A phenylalanine on a helix sits at the heart of this binding site, among nonpolar side chains bordered by acidic ones. The target is an HPr domain-containing protein from Eubacteriales, and the binder is a nanobody (VHH). All structures and binding changes described here are computational predictions, not observations.

Target sequence: MISVKIRIDSVDKVKKFSSIITKENLNCELVEGVYILDAKSIMGIFSLDLTKPIQLNIHSDDKEILNKLQDFIVNE

Starting nanobody: QVQLVESGGGLVQPGGSLRLSCAASGFTIRNHAMNWVRQPPGKGLEWVSGINRAGFLTTYADSVEGRFTIIRDNDKKMVYLQMTSLKTEDTAVYYCAREYRRPGRRAPPELAVEGQGTQVTVSS

Modelled complex:
């Protein structure tokens, strides 16, 4: 499992992020405090405070996916 | 006490416009994605539109896309639904709903319908 922080604080970033998650059929989740949400769930994304970095857990060992997500990854 | 009060419904002709309002109290609206759902006569609840906490993401049911606009004002604790090009099939009781999440579960958020709704009737 790979865990990173991401920032998706605009319509364009959310669309690009969601497109990658769907196209690659990733098994991943977004974590906010005690809440764990499927990253493919648009209703789940709508419930998050996207003005802050969000923890993304990726259930994969494929490092290629990190290259595809690098524009969203932040060090916070 | 959590309270959602819908208003702004009425009788309107096809092609007309209405703006629905939802006044929220008893919770911090800023902490919730907000939605509109509707109940047509003799039918179950149907999701209409949603807006994220900060208000920059919106989504719509296919049947209303391009005709309805969801808006929120977190400072005034208000959610709105601007409806245009209304059709007879839009006749329904409209409710606003807040999303809520369950801790420690990988489940989608659920919608809470907590108000009495506002009747929209589209009839010639």
């Amino acid at each position: 499992m790979i865990s990173v922080k991401i920032r998706i604080d605009s319509v364009d970033k959310v669309k690009k992020f969601s497109s990658i998650i769907t196209k690659e059929n990733l098994n991943c989740e977004l974590v906010e405090g005690v809440y764990i949400l499927d990253a493919k769930s648009i209703m789940g994304i709508f419930s998050l405070d996207l003005t802050k970095p969000i923890q993304l857990n990726i259930h994969s060992d494929d490092k290629e996916i990190l290259n595809k997500l690098q524009d969203f990854i932040v060090n916070e | 006490q959590v309270q959602l009060v819908e208003s702004g419904g009425g009788l309107v002709q096809p092609g007309g416009s209405l703006r629905l309002s939802c006044a929220a109290s008893g919770f911090t609206i800023r902490n919730h994605a907000m939605n509109w759902v509707r109940q047509p006569p003799g039918k179950g609840l149907e999701w209409v539109s949603g807006i994220n906490r900060a208000g920059f993401l919106t989504t719509y049911a296919d049947s209303v896309e391009g005709r309805f606009t969801i808006i929120r004002d977190n400072d005034k604790k208000m959610v709105y639904l601007q409806m245009t090009s209304l059709k007879t099939e839009d006749t329904a009781v409209y409710y606003c709903a807040r999303e809520y999440r369950r801790p420690g579960r990988r489940a989608p958020p659920e919608l809470a319908v907590e108000g009495q709704g506002t009747q929209v009737t589209v009839s010639s």

Numbering is sequential along each chain, not by an antibody scheme. Mutations are always in the nanobody, and each design is compared with its parent, the best design so far.

## Design 1

Arg106 forms salt bridges with target Glu29 and Asp38 and hydrogen bonds with Asn27 and the Cys28 backbone, while Ala107 grazes Ile36 and Leu37. What does R106E/A107I do?

It is expected to hurt. No reliable pose emerges. Charge repulsion at 106 is plausible, though neither mutation is tested alone.

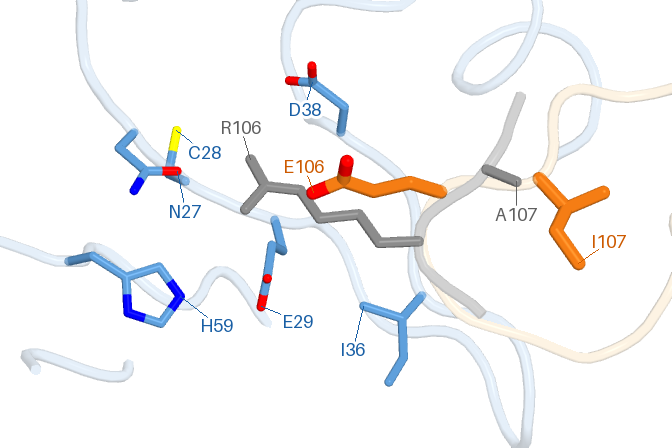
R106E/A107I near Asn27, Glu29, Ile36 and Asp38, with old side chains gray, new ones orange and target residues blue. Only one of the repeated predictions is pictured each time, with dashes for its possible hydrogen bonds; the text counts only contacts that most of the models share.

## Design 2

Asn52 rests on the target's central Phe46, and Phe56 lies against target Asp9, Ser10 and Leu50. How does N52I/F56L fare?

This design scores below the parent, and its placement is uncertain. Leucine may cover less surface than the ring, or branched isoleucine may fit poorly beside Phe46.

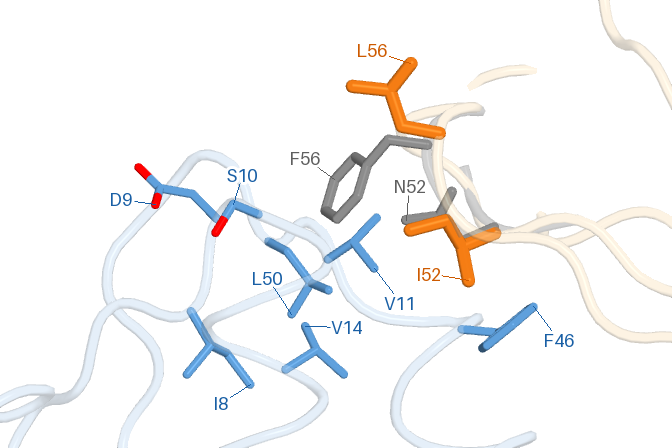
N52I/F56L laid onto the parent's pose, near target Asp9, Ser10, Phe46 and Leu50.

## Design 3

Ile51 only brushes target Phe46. What follows from I51E?

The predicted effect is negative, with no dependable pose. This position usually faces a nanobody's core, so a charge could disturb the fold.

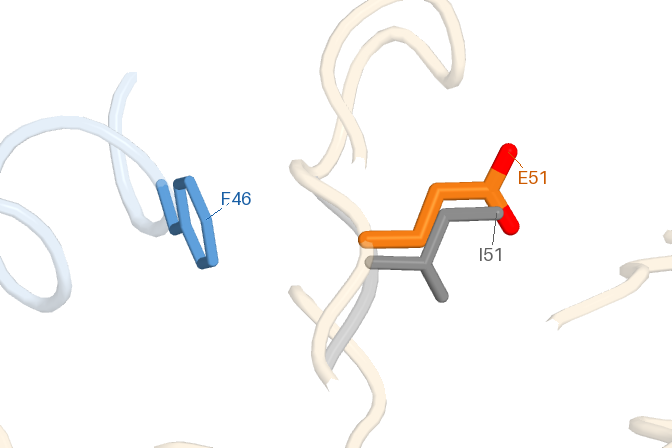
I51E beside target Phe46.

## Design 4

F56N/P103E replaces the ring on target Asp9, Ser10 and Leu50, and the proline on target Val34 and Tyr35. How does it compare?

The pair is predicted to be deleterious. Its contacts are unresolved, but either polar replacement could sacrifice nonpolar packing.

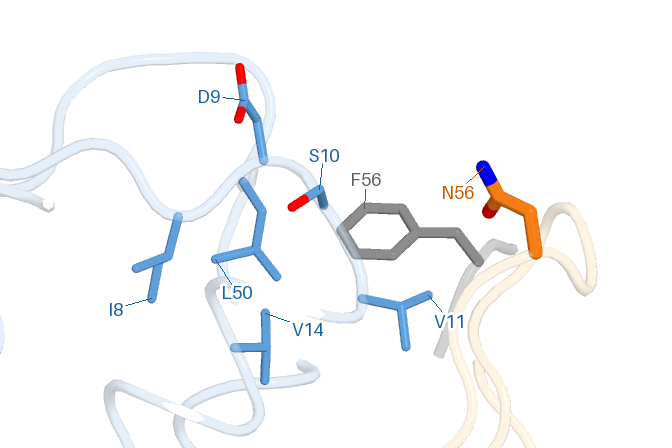
F56N near target Asp9, Ser10 and Leu50.

## Design 5

Ile51 skims target Phe46, while Arg101 pairs with target Glu32 and leans on Tyr35, Leu37 and Ser47. What about I51F/R101K?

It scores below the parent and cannot be placed confidently. Lysine keeps the charge but lacks arginine's flat, hydrogen-bonding tip, and phenylalanine may crowd the nanobody's core.

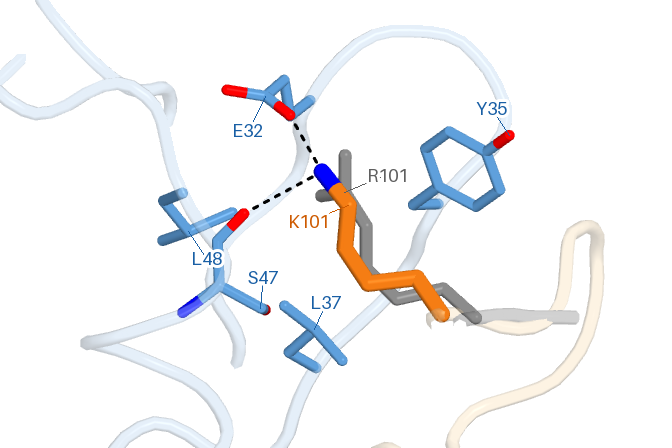
R101K near target Glu32, Tyr35, Leu37 and Ser47.

## Design 6

Pro108 makes glancing contact with target Ser41. What is the effect of P108E?

The predicted effect is strongly positive, and this design becomes the parent. Glu108 hydrogen-bonds to Ser41, which probably explains the gain: a carboxylate can accept a bond that proline's ring cannot.

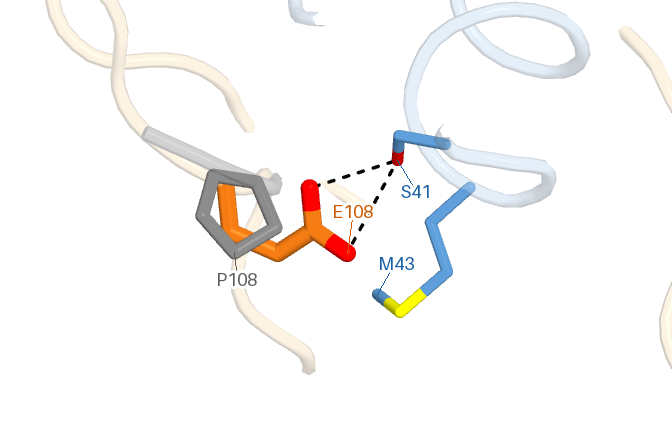
P108E near target Ser41 and Met43.

## Design 7

Leu57 nestles against target Val11, Val14 and Phe46. Does L57V matter?

It is expected to hurt badly, and no trustworthy pose results. Valine is also nonpolar but may be too short to span this patch.

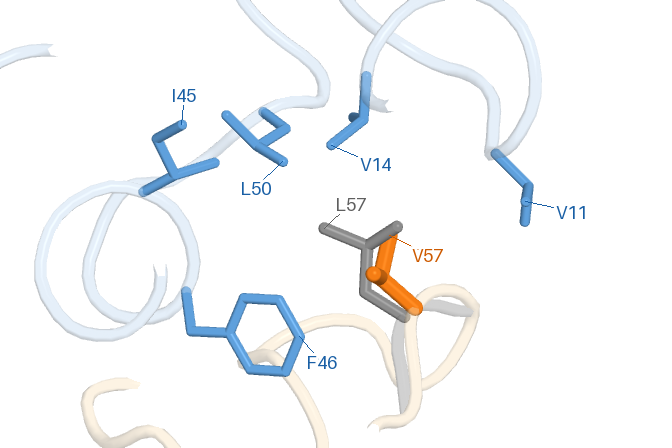
L57V near target Val11, Val14 and Phe46.

## Design 8

Phe56 covers target Asp9, Ser10 and Leu50. What happens with F56V?

The design scores far below the parent. Its binding geometry is unclear, but a small branched side chain probably cannot replace the ring's broad surface.

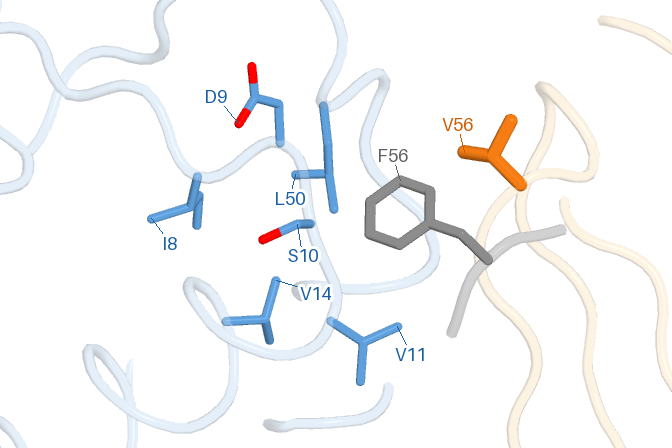
F56V near target Asp9, Ser10 and Leu50.

## Design 9

Gly50 lightly touches target Phe46, as Arg102 does target Tyr35. Where does G50Y/R102Q land?

It lands far below the parent in the prediction, without a convincing pose. Tyrosine may not fit where glycine sits, and glutamine removes a positive charge that may suit this site.

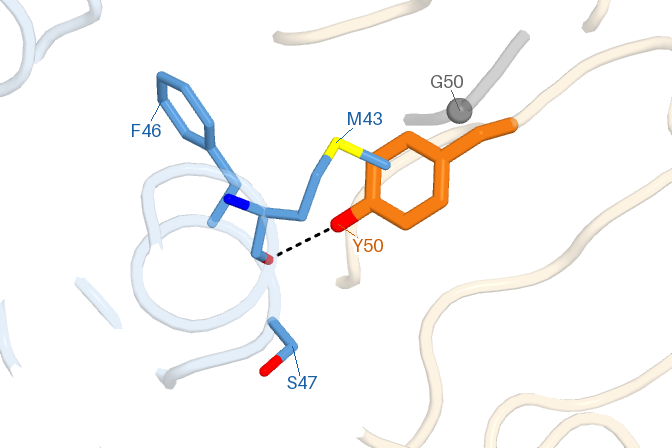
G50Y near target Met43, Phe46 and Ser47.

## Design 10

Thr59 meets target Phe46, and Pro109 fits against target Leu37, Met43 and Gly44. What comes of T59Y/P109M?

The predicted effect is strongly negative, and the pose is in doubt. Either larger side chain could crowd the target's helix, and losing proline could loosen the nanobody's loop.

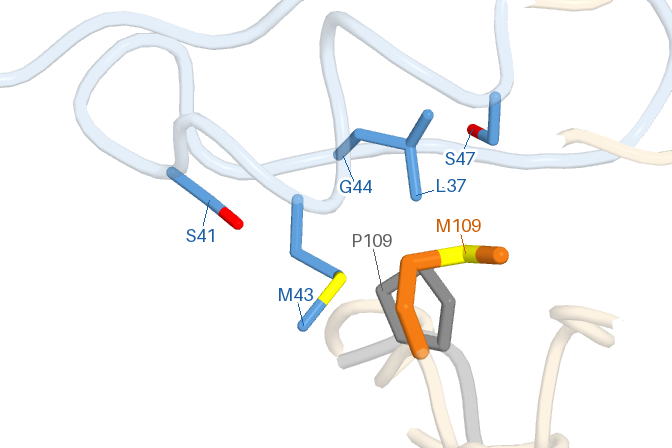
P109M near target Leu37, Met43 and Gly44.

## Design 11

Arg102 has only marginal contact with target Tyr35. How does R102E perform?

It is predicted to be highly deleterious. Glu102 still grazes Tyr35, so the contacts do not explain this. Longer-range repulsion from acidic target residues is one possibility.

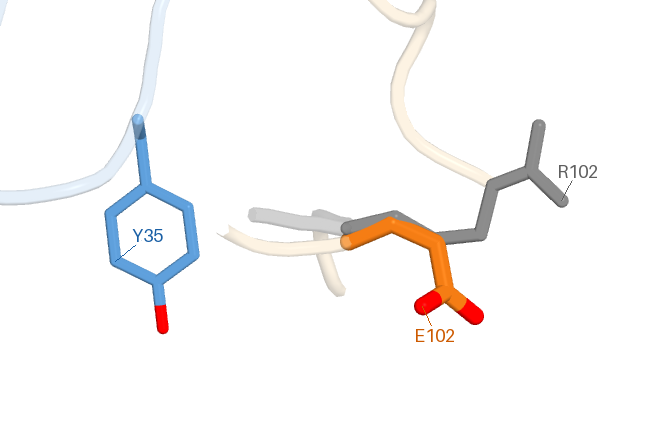
R102E beside target Tyr35.

## Design 12

Gly104 shares a backbone hydrogen bond with target Val34, and Arg106 engages target Asn27, Cys28, Glu29 and Asp38. What does G104W/R106Y bring?

This pair is expected to hurt greatly, and it yields no clear pose. Tryptophan may prevent a backbone shape that glycine allows, while tyrosine cannot keep the salt bridge to Glu29.

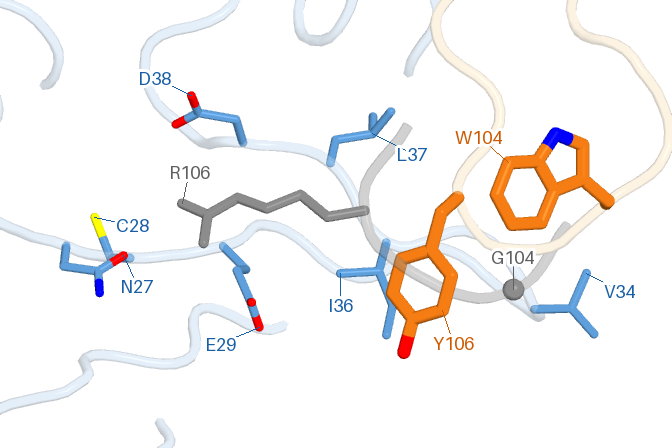
G104W/R106Y near target Asn27, Glu29, Val34 and Asp38.

## Design 13

Glu110 just reaches target Met43. Does E110T make a difference?

It is predicted to be about neutral, so the parent stays. Thr110 touches Met43 just as lightly, which may be why. Nanobody Arg106 gains packing with target Glu29 and a backbone hydrogen bond with Ile36, without evident benefit.

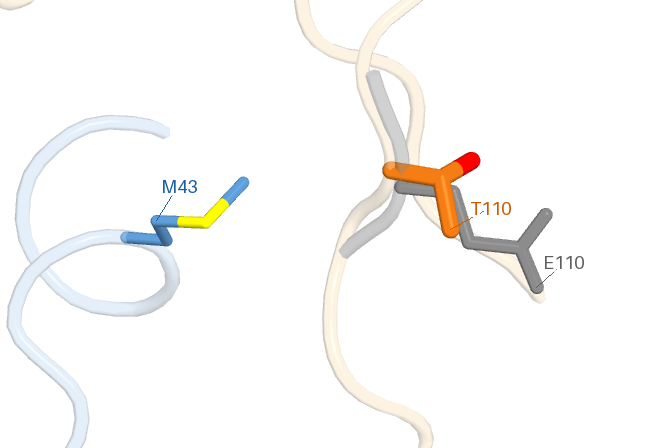
E110T beside target Met43.

## Design 14

Tyr100 has no consistent target contact, and Glu110 brushes target Met43. How does Y100I/E110T fare?

It scores above the parent, and both mutations carry forward. Neither position gains a contact, and nanobody Arg101 loses its packing on target Leu37, so the contacts offer no explanation. Since E110T alone is neutral, Y100I probably contributes, by itself or with Thr110, perhaps by shaping the loop.

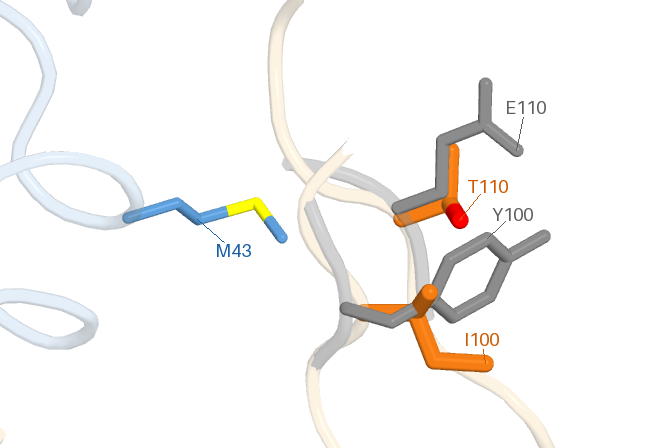
Y100I/E110T with target Met43.

## Design 15

Phe56 sits against target Asp9, Ser10 and Leu50. What does adding a hydroxyl through F56Y do?

The predicted effect is negative and large. Tyr56 keeps Asp9 and Ser10 but loses Leu50, suggesting that the hydroxyl shifts the ring away from its nonpolar partner.

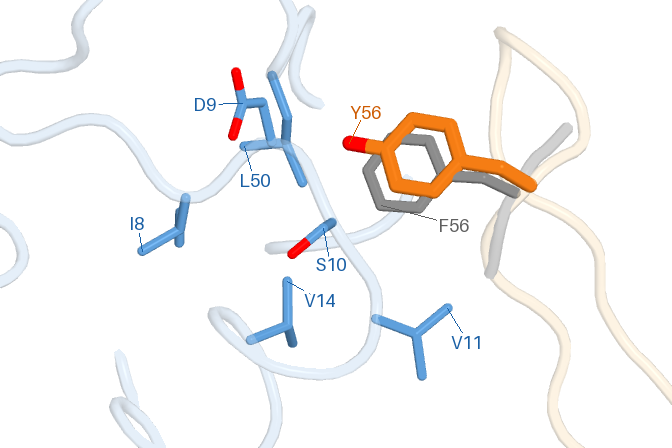
F56Y near target Asp9, Ser10 and Leu50.

## Design 16

Leu57 contacts target Val11, Val14 and Phe46, while Thr110 skims target Met43. What is the result of L57V/T110I?

The design scores far below the parent. Val57 loses Val11, and Ile110 still only grazes Met43. Nanobody Pro103 and Gly104 also lose their contacts with target Val34. Because L57V alone is deleterious in design 7, its shorter reach is a likely cause, though T110I may contribute.

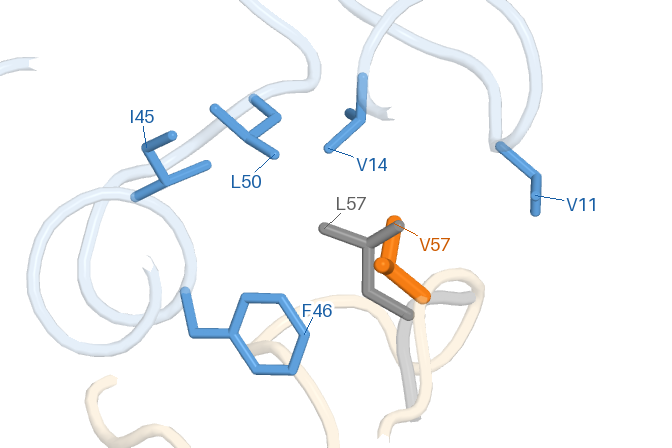
L57V near target Val11, Val14 and Phe46.

## The resulting nanobody

Design 14 is the best overall, carrying Y100I/P108E/E110T. It scores far above the start, and its predicted interface is moderately confident.

Final sequence: QVQLVESGGGLVQPGGSLRLSCAASGFTIRNHAMNWVRQPPGKGLEWVSGINRAGFLTTYADSVEGRFTIIRDNDKKMVYLQMTSLKTEDTAVYYCAREIRRPGRRAEPTLAVEGQGTQVTVSS

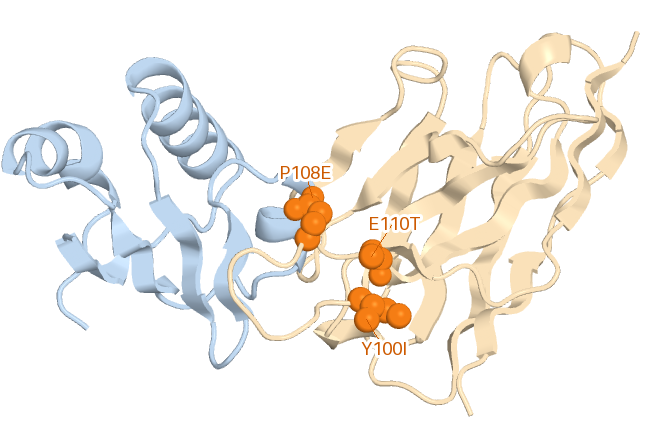
The whole final complex, with the target pale blue, the nanobody pale orange and the Y100I/P108E/E110T side chains as orange spheres.

## What this target wants

The predictions favor a close fit around target Phe46, supplied by nanobody Ala33, Asn52, Leu57 and Thr59, with Pro109 against target Leu37, Met43 and Gly44. Single mutations give the clearest preferences: leucine over valine at 57, and phenylalanine over valine or tyrosine at 56.

They also favor positive charge toward the site's acidic residues. In the final model, nanobody Arg53 and Arg101 pair with target Glu32, and Arg105 and Arg106 with target Glu29. Glutamate is nevertheless favored at 108, where it hydrogen-bonds to target Ser41. Ile100 with Thr110 is expected to help, for reasons the contacts leave open.

The predictions argue against glutamate at 51 or 102, although both positions hardly meet the target. Extra bulk at 50, 59, 104 or 109, and replacing Asn52, Arg101, Pro103 or Arg106, also look unfavorable, but that evidence comes only from paired mutations.